# Nanobody against a TPP-binding domain protein from Chloroflexota

## The starting design and how it sat

The target was a thiamine pyrophosphate enzyme TPP-binding domain-containing protein from Chloroflexota; proteins of this family use the cofactor thiamine pyrophosphate. The binder was a nanobody. Every structure and every binding outcome on this page was computed, and none was measured. Residues are numbered sequentially along each chain as shown, not by an antibody scheme.

Target sequence: MDRFEATQWLVAHLTDQPVISNLGPATGDLFVAGDRPLNFYMWGALGVTSAVGLGVALATPDRKVLILDGDGSLLMGLGTLATIADQAPKNLVHIVWDNSQWAETGGQPTHTATVADLAAIARGAGVGKALRVERLEEFQEAVRRALQEDGPWCIVARIQERGRKGFPPNEPEANLLTFRRALKSS

Starting nanobody sequence: QVQLVESGGGLVQAGGSLRLSCAASGLVSILAAMGWFRQAPGKEREFVAAILPGDLTFYADSVKGRFTISRDNSKNTQYLQMNSLKPEDTAVYYCAASRIATHSDREEYDYWGQGTQVTVSS

Co-folded model of the target and the binder:
Amino acid sequence: MDRFEATQWLVAHLTDQPVISNLGPATGDLFVAGDRPLNFYMWGALGVTSAVGLGVALATPDRKVLILDGDGSLLMGLGTLATIADQAPKNLVHIVWDNSQWAETGGQPTHTATVADLAAIARGAGVGKALRVERLEEFQEAVRRALQEDGPWCIVARIQERGRKGFPPNEPEANLLTFRRALKSS
Amino acid sequence: QVQLVESGGGLVQAGGSLRLSCAASGLVSILAAMGWFRQAPGKEREFVAAILPGDLTFYADSVKGRFTISRDNSKNTQYLQMNSLKPEDTAVYYCAASRIATHSDREEYDYWGQGTQVTVSS
Repeated sequence: MDRFEATQWLVAHLTDQPVISNLGPATGDLFVAGDRPLNFYMWGALGVTSAVGLGVALATPDRKVLILDGDGSLLMGLGTLATIADQAPKNLVHIVWDNSQWAETGGQPTHTATVADLAAIARGAGVGKALRVERLEEFQEAVRRALQEDGPWCIVARIQERGRKGFPPNEPEANLLTFRRALKSS
Repeated sequence: QVQLVESGGGLVQAGGSLRLSCAASGLVSILAAMGWFRQAPGKEREFVAAILPGDLTFYADSVKGRFTISRDNSKNTQYLQMNSLKPEDTAVYYCAASRIATHSDREEYDYWGQGTQVTVSS
């Protein structure tokens, strides 16, 4: 599926849900699709997006929290899947964009192109609601279910590599303050 | 390899019920998802229902509330309970299985049964 089209649909179906997006194309697509006070754009270290999203979900249990993760970033932080399963946050929706390449590193192949099945890995770590989606319609149905039903969910979405259309300003301090304020306003 | 064998098809009157069974044999430990597809004469094969790990289920809109997918892991068998059957449900029903946790994309299903005919008369 096209990640930007999926992201446009996703933003159109959010209201009060915080979104934590992985560094790279996921952040670019989210920013262009709809910048919101409840979007937190990860800058810096790879492999920590899911851990930050878990922390937000635990701090705001009364609303769904979405992670827009990359396949390479999740592979670098696989241990977080076991922590997610152990903490069992009912409000966590973990979306993983799987392009079989790590676009931030110049399109190098990831392990998912040959051997790794991230949905099976998440299930093996104890995340029971883990699935892979190939088509936009499948993604939309899985997300509709995840927004209404208890998690944690891990939705591995198979995407085709595309260039980014734009990117948020490199102002992580301003983003953090806006995000914190928006979390408290509900 | 994995083999899938459907049973339970037949003729039923509109408003009736039917239960399909699909027994999986061979290397069943590699399967993550199981599902049902159907094909009416002159039409493309369409998604009906899927069951994923943790008993996570998905249904086509046309069958929601009428059909229930389930499984018995001790028998490597899945079931499709079809209630409130309509003439539009008339098709060959195919059991399918995938090595990945997929739901409605038929291209992601690796293994297929031979099909069982379901005919719903008015």

In the modelled complex, the nanobody met the target with CDR2, CDR3 and a little framework. In CDR2, Leu52 and Phe58 lay against the target's Leu131, which is on a strand, and Phe58 also touched Glu141 on a helix. Pro53 rested on the target's Arg123 and Leu56 on its Trp153, while the backbone of Thr57 hydrogen-bonded to Arg145. Framework Lys64 formed a salt bridge with Glu141.

In CDR3, Ala101 paired backbone to backbone with the target's Arg132 and touched Leu131. His103, Ser104 and Asp105 met the target's Arg135 and Glu138, and Glu108 sat beside Glu134, a residue of its own charge. This design was the first incumbent, and each mutant below was compared with the incumbent of its moment.

## CDR2 on Leu131, Arg123 and Trp153

The first mutant carried F58N in CDR2. It was thought to leave the binder far less able to bind the target, and the incumbent stayed. Phe58 had covered the target's Leu131 and Glu141. With Asn58 the modelling settled on no trustworthy pose, so no new contacts could be read. A likely reason is that Asn is small and polar, a poor substitute for an aromatic ring against Leu131.

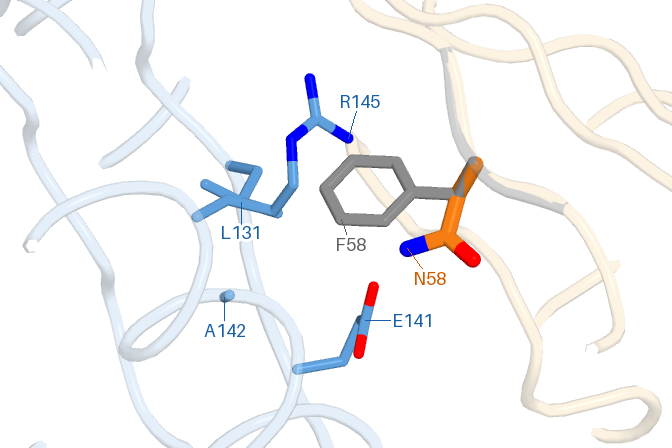
F58N, laid onto the earlier design's pose, with the old side chain in gray, the new one in orange and the target's Leu131, Glu141, Ala142 and Arg145 in blue. These views use one predicted model apiece and draw its polar contacts as dashes; the text follows the consensus of the predictions, so the two can differ.

The next mutant joined L56Y in CDR2 with R99L in CDR3. With both edits made, the binder was predicted to bind the target much worse, so neither was kept. Leu56 had rested on the target's Trp153, whereas Arg99 had no steady contact with the target. No reliable pose came out. Tyr is bulkier and more polar than Leu, which may have suited the spot by Trp153 poorly, but the pair was not separated.

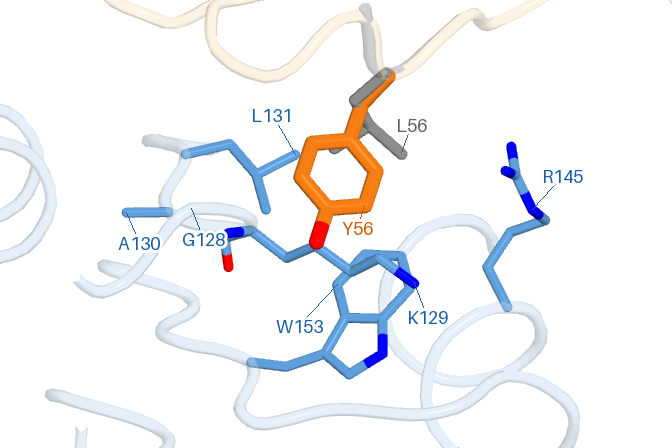
L56Y, laid onto the earlier design's pose, near the target's Lys129, Leu131, Arg145 and Trp153.

L52F/P53Q changed two neighbors in CDR2. The pair seemed to hurt predicted binding badly, and the incumbent was unchanged. Leu52 had lain on the target's Leu131 and Pro53 on its Arg123. The model offered no dependable placement for Phe52 or Gln53. Phe is larger than Leu, and Gln is polar where Pro is not; either difference could have mattered, and this mutant cannot say which.

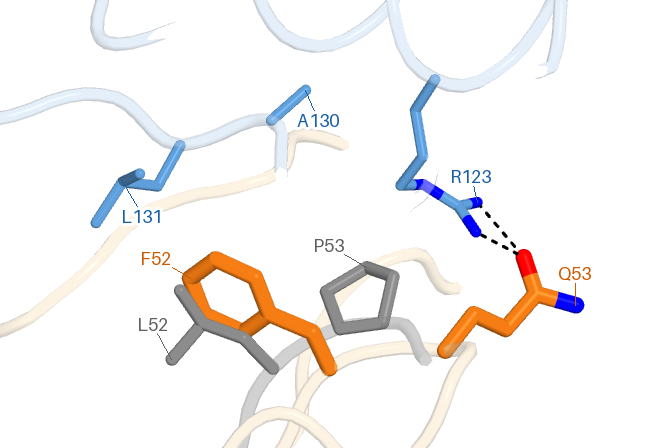
L52F/P53Q beside the target's Arg123, Ala130 and Leu131.

## CDR3 along Glu134, Arg135 and Glu138

S104V was made in CDR3. Its predicted effect on binding, judged against the incumbent, was a large reduction, and the edit was dropped. The side chain of Ser104 had hydrogen-bonded to the target's Arg135, and its backbone to Glu138. With Val104 no convincing pose emerged. Val has no side-chain group able to hydrogen-bond, so the loss of the link to Arg135 is the probable cause.

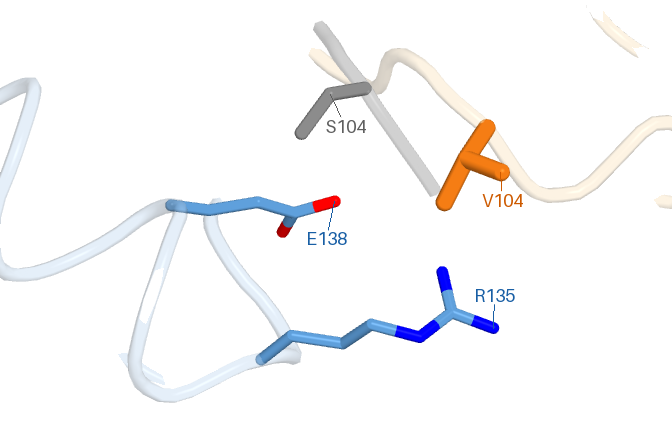
S104V beside the target's Arg135 and Glu138.

S104Y/E108K returned to position 104 and added a change farther along CDR3. The mutant was thought to be far less able to bind the target, and the incumbent stayed. Ser104 had the bonds just described, while Glu108 touched the target's Glu134 despite their like charges. On paper, Lys108 would replace that repulsion with attraction, but no usable pose showed whether it did. Tyr is much larger than Ser and may have crowded the loop; the two edits were not told apart.

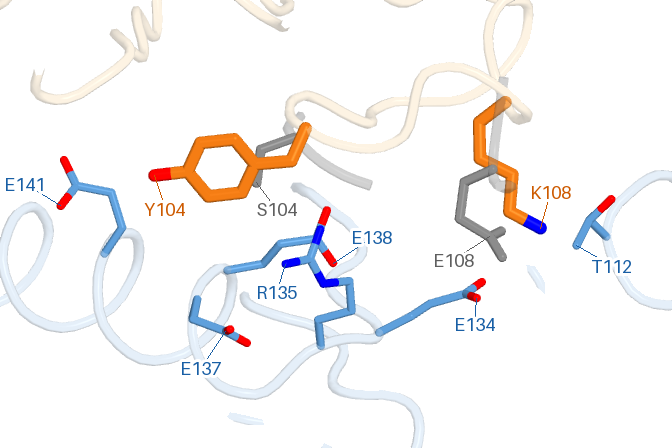
S104Y/E108K near the target's Glu134, Arg135, Glu138 and Glu141.

D105N swapped a charged CDR3 side chain for a neutral one of similar size. With this edit the binder was predicted to bind the target better, and D105N was carried forward. Asp105 had touched the target's Arg135 and made a backbone hydrogen bond to Glu138, whose like charge was close by. Asn105 kept the contact with Arg135, though the backbone bond no longer appeared. Relief from the repulsion by Glu138 probably outweighed that loss.

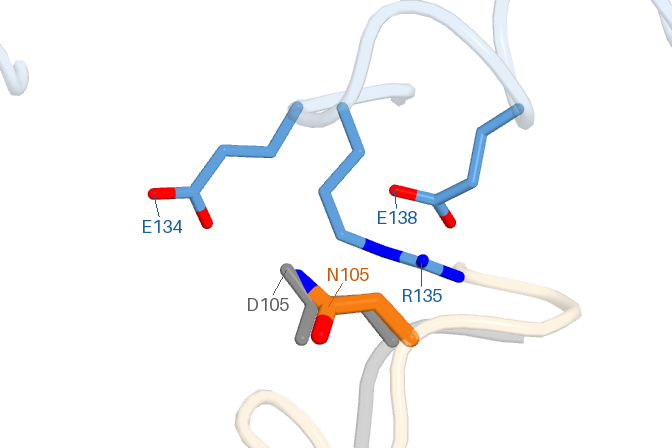
D105N beside the target's Glu134, Arg135 and Glu138.

E107D/E108R altered two adjacent CDR3 residues on top of D105N. The pair seemed to help in the computed ranking, and both edits joined the incumbent. Residue 107 had no steady target contact as either Glu or Asp. At 108, a Glu facing the target's Glu134 became an Arg that formed a salt bridge with it. That reversal of charge is the likelier source of the gain, although E107D was never tested apart from it.

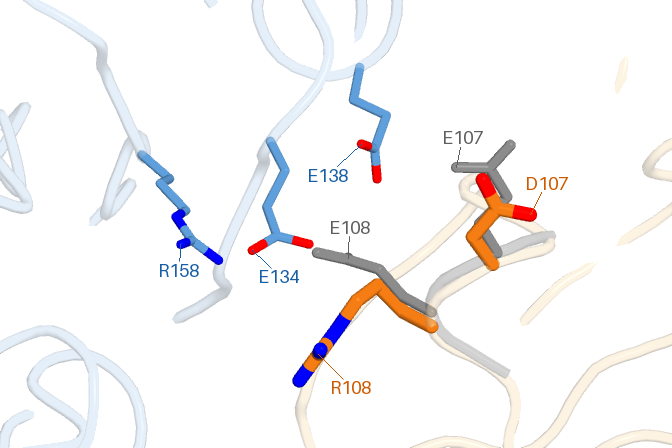
E107D/E108R near the target's Glu134, Glu138 and Arg158.

N105R then put a positive charge at position 105. Judged against the incumbent, its predicted effect on binding was a large reduction, and Asn105 stayed. In the incumbent, Asn105 now touched the target's Arg135 and Glu138 and again had a backbone hydrogen bond to Glu138. Arg105 turned to Glu134 instead and made a salt bridge there. Ser104 gained side-chain bonds to Arg135 and Glu138, but Thr102 lost its bond to Glu138, and His103 lost its bond to the Glu138 backbone and its contact with Glu141. The attraction to Glu134 seems to have come at the expense of the rest of the loop.

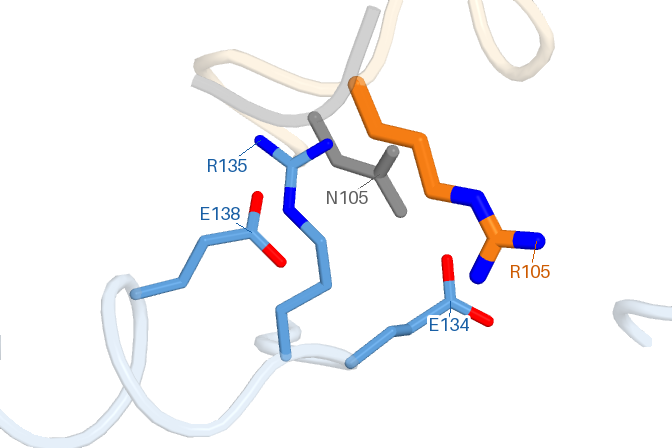
N105R beside the target's Glu134, Arg135 and Glu138.

## CDR2 and CDR3 at Arg123 and Leu131

P53Y/N105M changed one residue in each loop. The mutant was thought to be far less able to bind the target, and neither edit was kept. Tyr53 still touched the target's Arg123, as Pro53 had. Met105 touched Glu134, Arg135 and Glu138 and kept the backbone bond to Glu138. The losses lay nearby: Ala101 left Leu131, Thr102 lost its bond to Glu138, and His103 lost its bond to the Glu138 backbone. Nonpolar Met may be a poor fit among these charged residues, but the share of each edit is unknown.

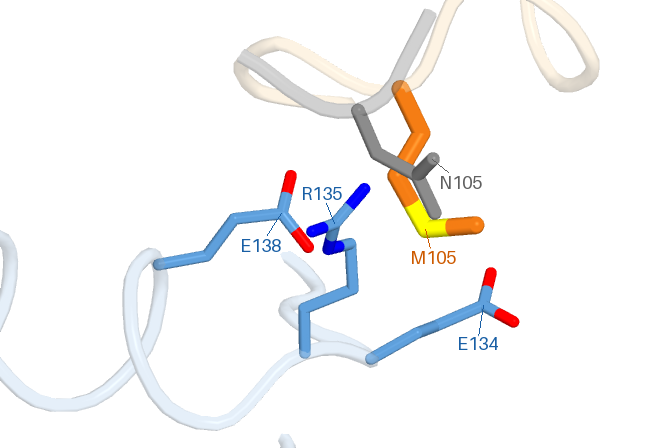
The N105M part of P53Y/N105M, beside the target's Glu134, Arg135 and Glu138.

A101Q lengthened a small CDR3 side chain and made it polar. With it the binder was predicted to bind the target better, and the edit was carried forward. Ala101 had only touched Leu131, besides its backbone pairing with the target's Arg132. Gln101 kept that pairing, and its side chain hydrogen-bonded to the backbone of Ala119, Ala120 and Ala130 while touching Ala119 and Arg123. Arg108 also gained a bond to the backbone of Ala103, though Thr102 lost its bond to Glu138. The new side-chain hydrogen bonds, which Ala cannot make, probably account for the gain.

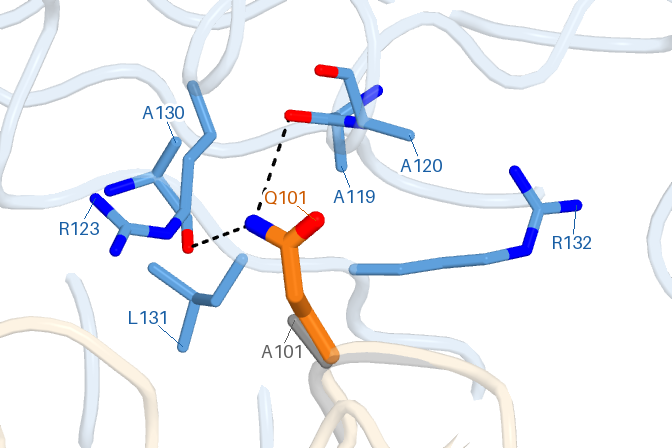
A101Q among the target's Ala119, Ala120, Arg123, Ala130, Leu131 and Arg132.

## CDR2 beside Trp153 and Glu141

L56V trimmed a CDR2 side chain. The edit seemed to hurt predicted binding, plainly though not drastically, and Leu56 stayed. Leu56 had by then lain against both Lys129 and Trp153 of the target, and Val56 touched the same two. Away from the edit, Arg108 lost its bond and contact with Ala103. Val is smaller than Leu and probably covered less of Trp153.

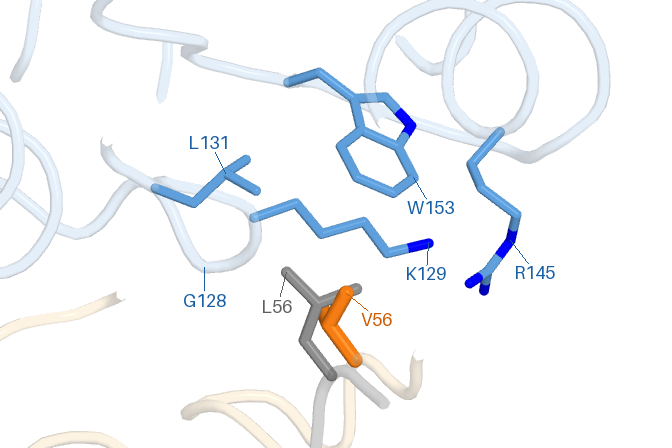
L56V near the target's Lys129, Leu131, Arg145 and Trp153.

F58Y kept the aromatic ring in CDR2 and added a hydroxyl. Judged against the incumbent, its predicted effect on binding was a large reduction, so Phe58 remained. Phe58 still covered the target's Leu131 and Glu141, but Tyr58 gave no pose worth interpreting. The added polar group may sit badly against Leu131, though the contacts themselves cannot show it.

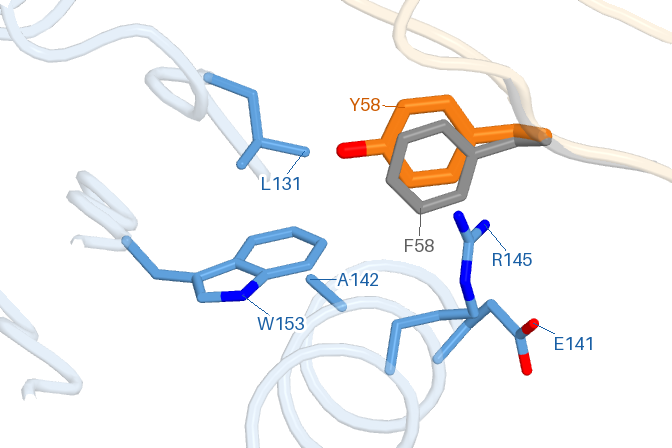
F58Y, laid onto the earlier design's pose, near the target's Leu131, Glu141, Arg145 and Trp153.

F58L tried a nonpolar side chain without a ring at the same position. The mutant was thought to be far less able to bind the target, and the incumbent held. Leu58 kept Leu131 but lost Glu141, and the whole pose shifted. His103 lost its bond to the Glu138 backbone, and Arg108 lost Ala103. Leu is smaller than Phe and has no ring, so it probably filled this site less well.

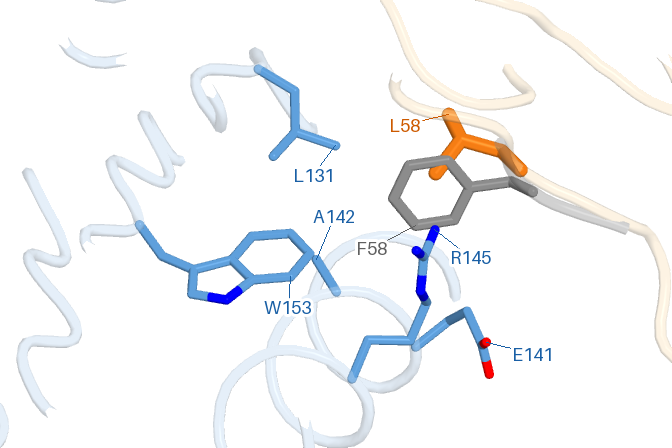
F58L near the target's Leu131, Glu141, Arg145 and Trp153.

P53D/L56F changed two CDR2 residues together. With both made, the binder was predicted to bind the target much worse, and both were discarded. Asp53 still touched the target's Arg123, and Phe56 touched Lys129, Trp153 and also Leu131. The edited positions therefore do not explain the result. In CDR3, however, Gln101 lost its bonds to the backbone of Ala119 and Ala120, which may have contributed.

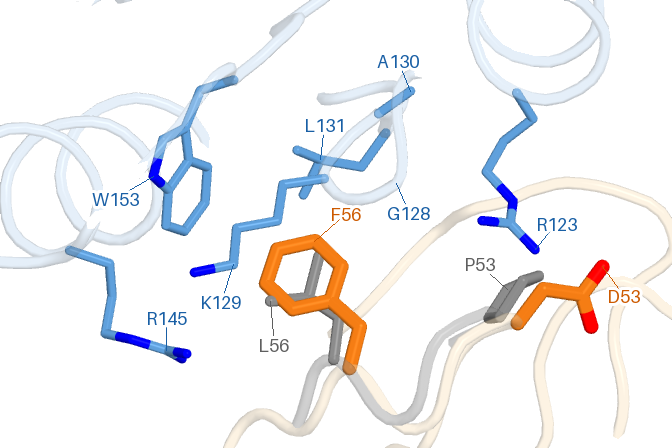
P53D/L56F near the target's Arg123, Lys129, Leu131 and Trp153.

P53A/L56Y revisited the same two positions. The pair seemed to hurt predicted binding severely, and the incumbent was unchanged. Pro53 had rested on Arg123 and Leu56 on Lys129 and Trp153; neither replacement was placed with any confidence. Tyr's extra size and polarity may again have suited the Trp153 site poorly, but P53A could have shared in the loss.

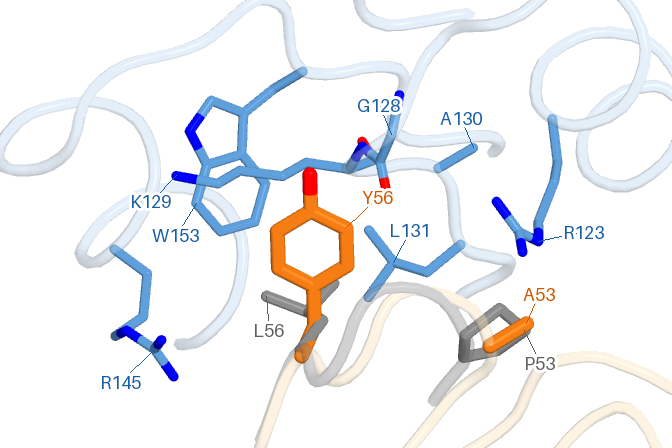
P53A/L56Y, laid onto the earlier design's pose, near the target's Arg123, Lys129, Leu131 and Trp153.

## CDR3 at Glu138 and Leu131

H103Y exchanged one CDR3 ring for another. Judged against the incumbent, its predicted effect on binding was neutral, and His103 was retained. His103 had bonded through its side chain to the Glu138 backbone and touched Glu138 and Glu141. Tyr103 kept the bond and exchanged Glu141 for Leu131. Ser104 and Asn105 gained bonds to Glu138, while Arg108 lost Ala103. Gains and losses appear to have roughly cancelled.

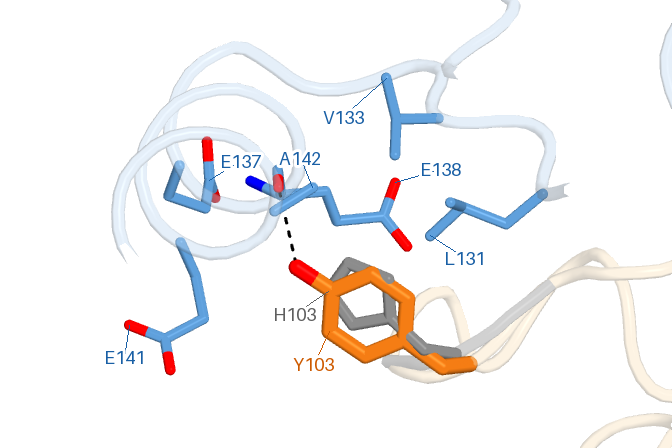
H103Y near the target's Leu131, Glu138, Glu141 and Ala142.

## The final design

The best design overall was the incumbent carrying A101Q/D105N/E107D/E108R, all in CDR3. It was predicted to bind far better than the starting nanobody.

Final nanobody sequence: QVQLVESGGGLVQAGGSLRLSCAASGLVSILAAMGWFRQAPGKEREFVAAILPGDLTFYADSVKGRFTISRDNSKNTQYLQMNSLKPEDTAVYYCAASRIQTHSNRDRYDYWGQGTQVTVSS

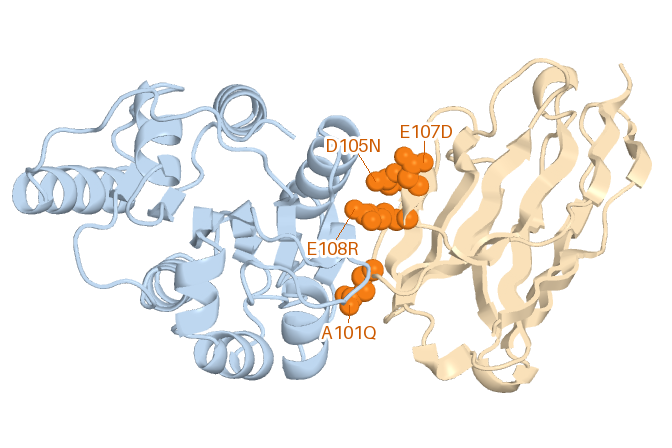
The whole final complex, with the target in pale blue, the binder in pale orange and the side chains that differ from the start as orange spheres.

## What this target wants from a binder

The predictions favor a nonpolar CDR2 joined to a polar CDR3 with well-placed charges. Position 58 was the strictest: Phe was preferred against Leu131 and Glu141, and Asn, Tyr and Leu were each predicted to be much worse on their own. At 56, Leu suited Trp153 better than the smaller Val; Tyr and Phe also fared badly, but only alongside other edits. Positions 52 and 53 are less certain, since their replacements were never tried alone. Leu on Leu131 and Pro on Arg123 are simply the safe choices.

In CDR3, the predictions favor Gln at 101, where it can bond to the backbone around Ala119, Ala120 and Ala130. Position 103 tolerated either His or Tyr. Ser was preferred at 104, where Val alone was much worse. At 105, neutral Asn ranked above both Asp and Arg, so a charge of either sign is best avoided there. Arg at 108 appears to suit Glu134, with the caution that it arrived together with E107D. Lys64, paired with Glu141, was never varied, and keeping it is reasonable but untested.